The target is a Rap1a immunity protein domain-containing protein from a Sphingomonadales bacterium. Its binding site combines several helices with neighboring loops, and the design is a 64-residue minibinder.

Target sequence: MPVIRRLGWAAGLVLLAVALPAQAMPVSEFLKRWERLGTLGQMAGLDPDGAALTSELRGIVEGFRIDVDAGAKASKPIACPPPKGEAQLASGPLIAYLGGLSPTEQEAELKPALYAYLIKLYPCPAA

Starting binder sequence: MRRIRRADLSPRERRRVERALREAEEAGQADRPLFVDLDWGDDPDVLWFYKEDDEVFYFRERRR

Folding the sequences together gives this model.
Amino acid sequence: MPVIRRLGWAAGLVLLAVALPAQAMPVSEFLKRWERLGTLGQMAGLDPDGAALTSELRGIVEGFRIDVDAGAKASKPIACPPPKGEAQLASGPLIAYLGGLSPTEQEAELKPALYAYLIKLYPCPAA
Amino acid sequence: MRRIRRADLSPRERRRVERALREAEEAGQADRPLFVDLDWGDDPDVLWFYKEDDEVFYFRERRR
Repeated sequence: MPVIRRLGWAAGLVLLAVALPAQAMPVSEFLKRWERLGTLGQMAGLDPDGAALTSELRGIVEGFRIDVDAGAKASKPIACPPPKGEAQLASGPLIAYLGGLSPTEQEAELKPALYAYLIKLYPCPAA
Repeated sequence: MRRIRRADLSPRERRRVERALREAEEAGQADRPLFVDLDWGDDPDVLWFYKEDDEVFYFRERRR
């Protein structure tokens, strides 16, 4: 009994080591890395995490635009953002929104949280 | 590092950055580095900026 049960613990530790960044980024990870950038002052935009975090956001927003277009074609738009060239993603209100989520919500994935933010920011007019 | 001055921003960029600064103040986030993605994929640049005392300093970051 005792030798075989230790294999379960060893396998668990190995799984934790293999649980690498193939997972979608949680809101809590985004906020933690963002807070670290805040300690860098002038150099925040030059730090590799600056590029990594903004690239993560950009990828999600590209997907959001695709989903908006698909919904519009089906006459069921998920949101009504301004036209390209007029939209912007700014860190201030986004960070405040994400930071205001409950701890449980912050352990969830960034992508759905960013979708919820963008839908709230750009509601479609009532029919 | 691509540090830029406020005077080097286009009128459009300046309006968007000033909007982002105002929004950050309202959200209680003006005391930390900020960014704005000016155009969700039409412009590859992300404009980073920060406020230090009464000064605002700007950086341009290219994502291509």

The site includes the target's helical residues W34, T54, L57, R58, V61 and R65, and a loop running through K84 to A90. All structures and mutation effects here come from computer prediction, not from experiment. Each mutant is built on the baseline, the best design up to that point, and compared with it.

## Mutant 1: positions 24, 33 and 39

Changing A to G at position 24, P to A at position 33 and D to P at position 39 leaves predicted binding essentially unaffected. Binder position 33 loses its packing against target G38 and A44, and position 39 its hydrogen bond to the target's G85 backbone. The backbone of binder W40 now bonds to G85, which may compensate. The baseline stands.

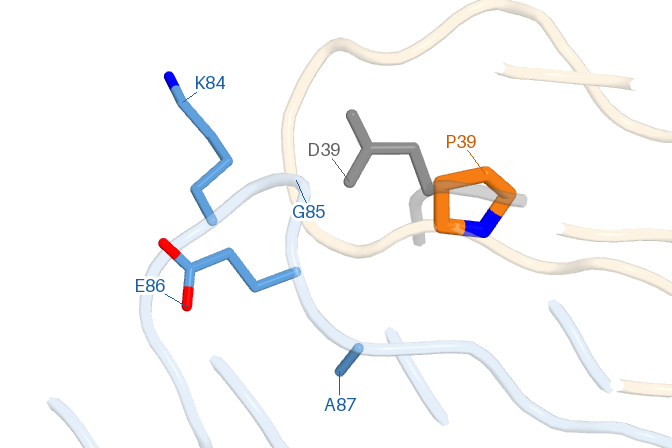
D to P at position 39 near target K84, G85, E86 and A87, with the old side chain gray, the new one orange and target residues blue. Only one of the repeated predictions is pictured each time, with dashes for its possible hydrogen bonds; the text follows the consensus of the predictions, so the two can differ.

## Mutant 2: positions 32 and 48

For R to N at position 32 with W to Y at position 48, predicted binding holds steady. The binder's loop gives up a salt bridge to target E35. On the second strand, tyrosine loses tryptophan's packing against target W34, A44 and G45, but hydrogen-bonds to T54 and the G50 backbone. The exchange appears even, and neither mutation is kept.

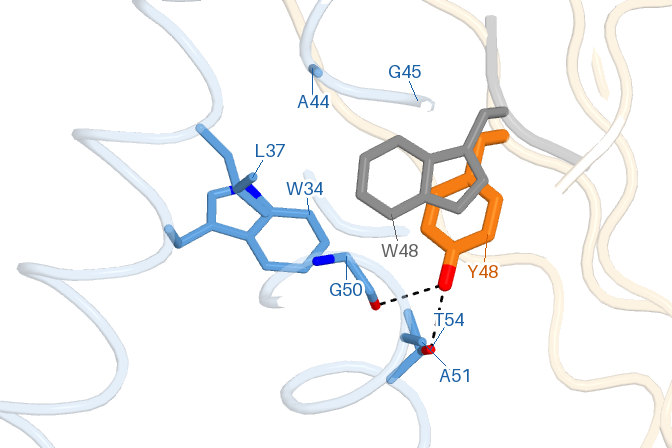
W to Y at position 48, among target W34, A44, G45, G50 and T54.

## Mutant 3: position 40

The variant with W to F at position 40 is predicted to bind more tightly than the baseline. This loop residue occupies a largely hydrophobic pocket lined by target V61, R65, A87 and Y122. Phenylalanine trades target L89 and L118 for F64 and P81, while binder D39 gains a backbone hydrogen bond to target A87. The smaller ring probably lets the loop settle better. This becomes the baseline.

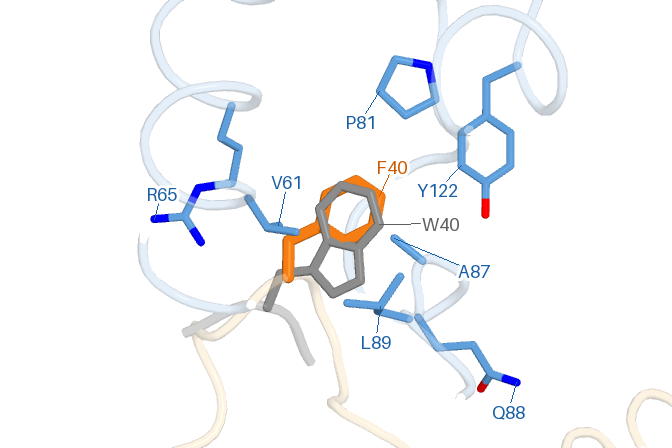
W to F at position 40, surrounded by target V61, R65, P81, A87 and Y122.

## Mutant 4: positions 59 and 61

According to the model, F to Y at position 59 with E to Y at position 61 increases binding. Both lie on the binder's third strand. Y59 still packs against target L46 and adds a hydrogen bond to the Q42 backbone. Y61 replaces glutamate's hydrogen bond to target T54 with broader packing across A51, T54 and S55. Either could account for the gain, and both are carried forward.

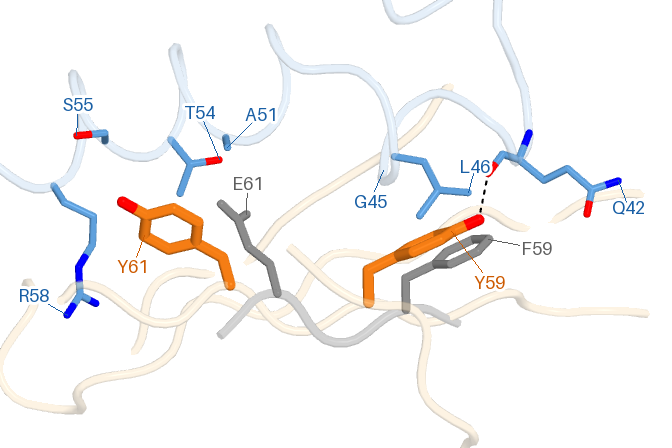
F to Y at position 59 and E to Y at position 61, beside target Q42, L46, A51, T54 and S55.

## Mutant 5: positions 16 and 35

Carrying R to A at position 16 and F to L at position 35, the binder forms a stronger predicted interaction. Its helix loses R16's hydrogen bonds to the target loop, although binder R12 now reaches target G85. On the first strand, L35 retains the contacts with target W34, L57 and S91 and adds T54. Leucine may fit this hydrophobic patch better, but its effect is not isolated. Both mutations enter the baseline.

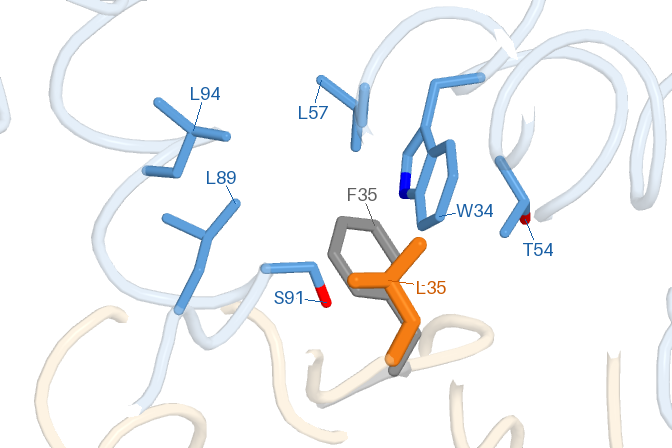
F to L at position 35, against target W34, T54, L57 and S91.

## Mutant 6: positions 34 and 38

With L to N at position 34 and L to P at position 38, the predicted result is about the same binding. Binder L34 only grazes the target, whereas asparagine hydrogen-bonds to target S91 and the G92 backbone. Position 38 stays peripheral, and binder R12 loses target G85. The new bonds bring no net benefit here, so the baseline is unchanged.

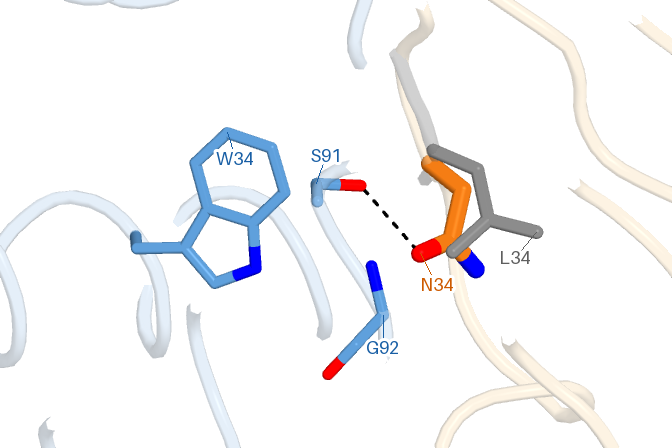
L to N at position 34, near target W34, S91 and G92.

## Mutant 7: position 44

For P to A at position 44, predicted binding is lower. The residue keeps its backbone hydrogen bond to target R58, but its loop neighbors D43 and D45 lose theirs, and binder L35 loses contact with target L57. Alanine may favor a less suitable loop shape than proline does. The baseline retains proline.

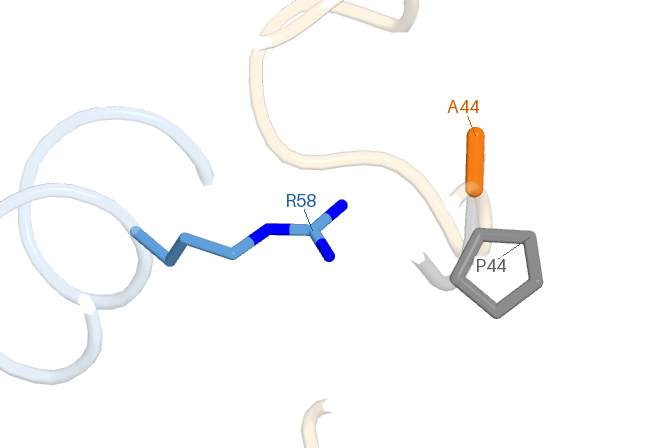
P to A at position 44, next to target R58.

## Mutant 8: positions 37 and 40

The variant with D to I at position 37 and F to W at position 40 is predicted to bind far less tightly. Binder I37 preserves the backbone pairing with target L89, but cannot form aspartate's salt bridge to target R58, which binder D43 takes up. W40 touches only V61 of the target pocket. Since tryptophan filled that pocket in the starting design, the change at 37 may help displace it. Both mutations are discarded.

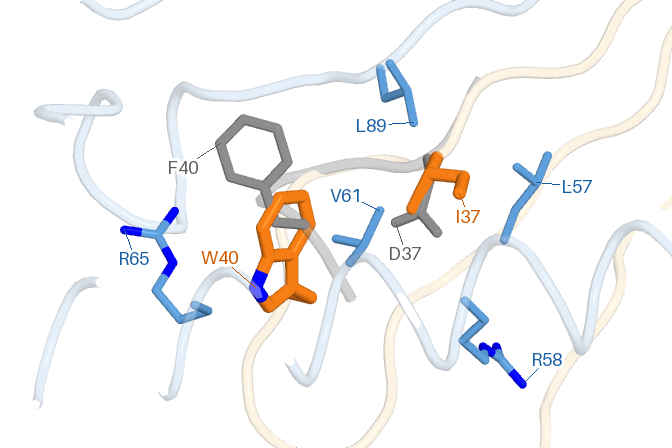
D to I at position 37 and F to W at position 40 near target L57, R58, V61, R65 and L89, with the old binder laid onto the new pose.

## Mutant 9: positions 34 and 40

In the model, L to N at position 34 with F to L at position 40 leaves binding about level. Binder N34 again bonds to target S91 and G92. Binder L40 loses target V61 and F64 but stays against R65, P81, A87 and Y122, suggesting that the pocket does not require an aromatic ring. The baseline stays.

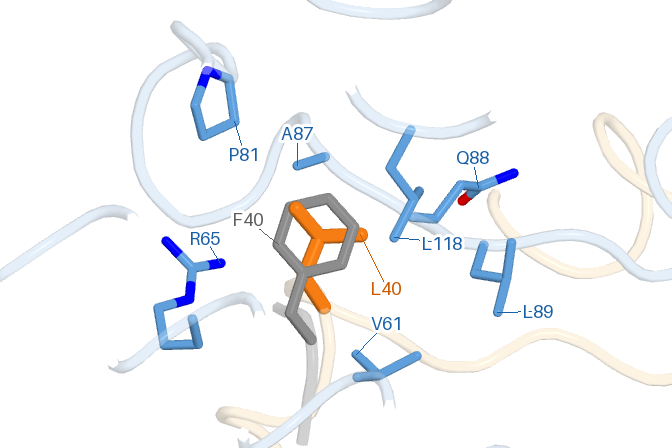
L in place of F at position 40, among target V61, R65, P81, A87 and Q88.

## Mutant 10: positions 39 and 57

Carrying D to E at position 39 and F to L at position 57, the binder makes a much weaker predicted interaction. The longer glutamate loses hydrogen bonds to the target's G85 and A87 backbone, while binder position 57 still touches target Q42. Yet proline at 39 was tolerated in mutant 1, so the lost G85 bond is an incomplete explanation, and the smaller residue at 57 may contribute. Neither is kept.

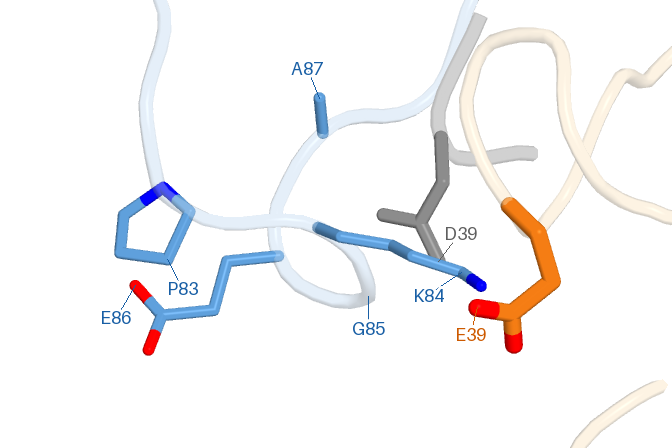
D to E at position 39, beside target K84, G85, E86 and A87.

## Mutant 11: positions 23 and 35

The result of E to I at position 23 with L to M at position 35 is much poorer predicted binding. The binder's helix loses contact with target P93 and Q88, and its Q29 leaves target G92 and I95. Methionine keeps the backbone bonds to target S91 but no longer packs against W34 or T54. Either mutation could be responsible, and both are dropped.

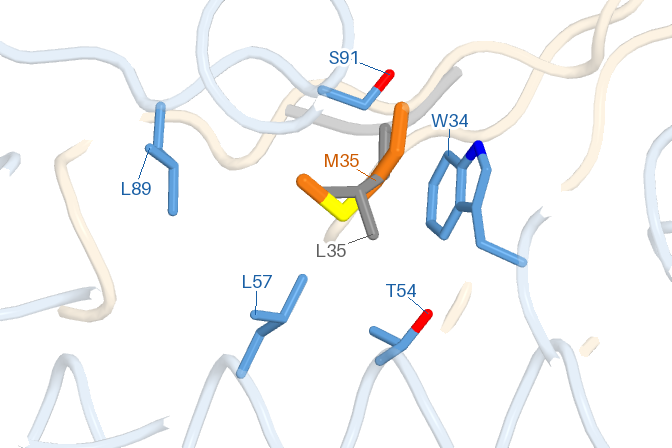
L to M at position 35, near target W34, T54, L57 and S91.

## Mutant 12: positions 35 and 50

For L to Y at position 35 with Y to L at position 50, predicted binding is far lower. Both residues keep their partners, including target W34 and L57 for position 35 and target G41 and Q42 for position 50, so the contacts do not explain the drop. Burying a hydroxyl at 35 or losing a ring at 50 might be costly. The baseline stands.

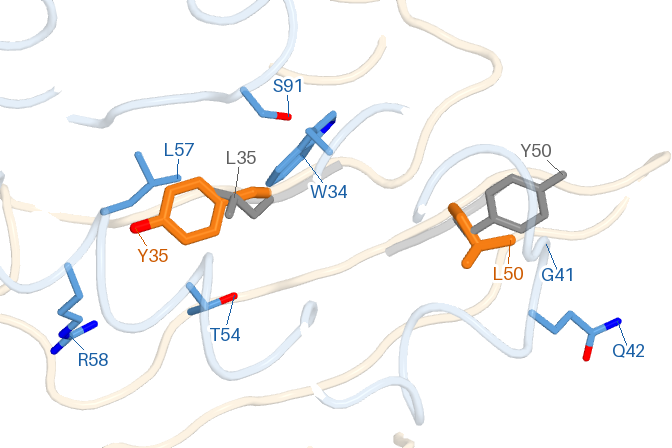
L to Y at position 35 and Y to L at position 50, with target W34, G41, Q42, L57 and S91.

## Mutant 13: positions 34, 40 and 44

The variant with L to N at position 34, F to L at position 40 and P to G at position 44 is predicted to bind more tightly. Binder N34 bonds to target S91 and G92, and binder L40 now contacts target V61, R65, A87 and L89.

The only difference from mutant 9 is glycine, which therefore supplies the gain in this background. Like alanine in mutant 7, it keeps its own bond to target R58 while binder D43 and D45 lose theirs, so those bonds cannot explain the opposite outcomes. Glycine may allow a loop conformation that alanine and proline resist. All three mutations join the baseline.

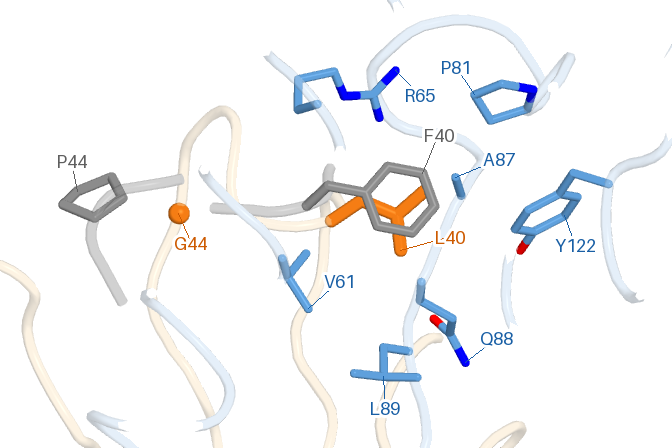
F to L at position 40 and P to G at position 44, with target V61, R65, A87 and L89.

## Mutant 14: position 38

According to the model, L to F at position 38 decreases binding. Both side chains merely brush target A87 and Q88. Farther away, binder R32 loses its hydrogen bond and packing with target W34, so the bulky ring may act indirectly by shifting the binder. Leucine is retained.

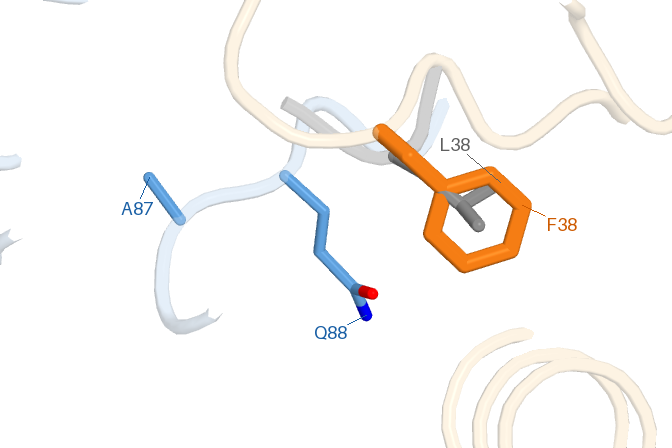
L to F at position 38, near target A87 and Q88.

## Mutant 15: positions 14 and 38

Carrying R to L at position 14 and L to P at position 38, the binder roughly matches the baseline's predicted interaction. Position 14, in the helix, has no lasting target contact, and position 38 remains marginal. As in mutant 6, the compact proline appears tolerated. Neither mutation is adopted.

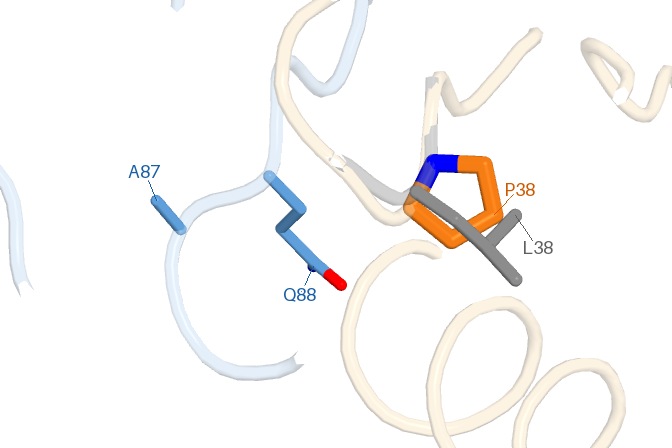
L to P at position 38, near target A87 and Q88.

## Mutant 16: positions 29, 32 and 57

Combining Q to W at position 29, R to K at position 32 and F to Y at position 57 gives much poorer predicted binding. Binder W29 exchanges target I95 for A96, K32 loses arginine's hold on target W34 and G38, and Y57 still touches target Q42. Nearby, binder N34 loses its bond to target G92. The loop before the first strand seems disturbed, but no single mutation can be blamed. All are discarded.

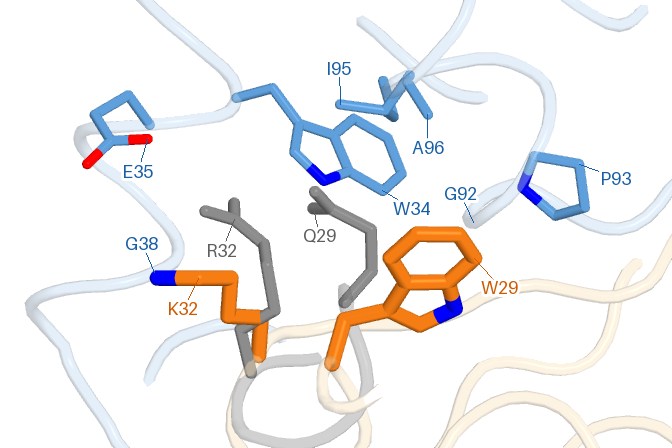
Q to W at position 29 and R to K at position 32, with target W34, G38, G92, I95 and A96.

## What the target asks of a binder

The best design is mutant 13, predicted to bind far better than the start through a confidently modelled interface.

Final binder sequence: MRRIRRADLSPRERRAVERALREAEEAGQADRPNLVDLDLGDDGDVLWFYKEDDEVFYYRYRRR

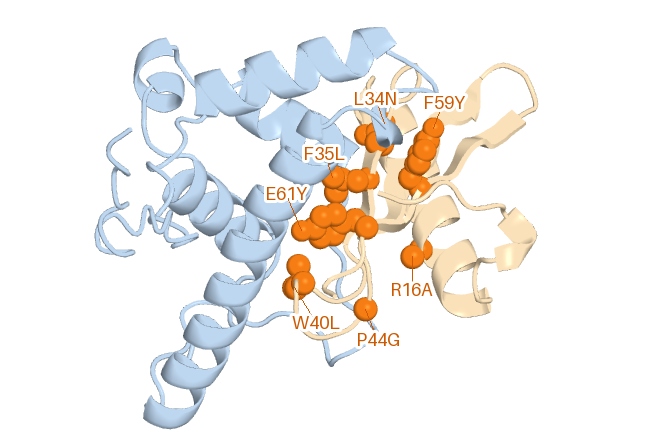
The final complex, with the target pale blue, the binder pale orange and side chains that differ from the start as orange spheres.

The predictions favor a first strand whose backbone pairs with target S91 and L89 through binder positions 35 and 37. They favor leucine at 35, against target W34 and L57, and aspartate at 37, opposite target R58. Position 40 suits a medium-sized hydrophobic residue, phenylalanine or leucine, in the pocket by target V61 and R65. Glycine is preferred at 44, at least alongside N34 and L40. On the third strand, the paired tyrosines at 59 and 61 cover target Q42 to S55, while position 48 appears to accept tryptophan or tyrosine.

The clearest choices to avoid are alanine at 44 and phenylalanine at 38, each predicted to weaken binding alone. Isoleucine at 37, methionine or tyrosine at 35, glutamate at 39 and the tryptophan and lysine pair at 29 and 32 also call for caution, although their large predicted losses all came in company with other mutations.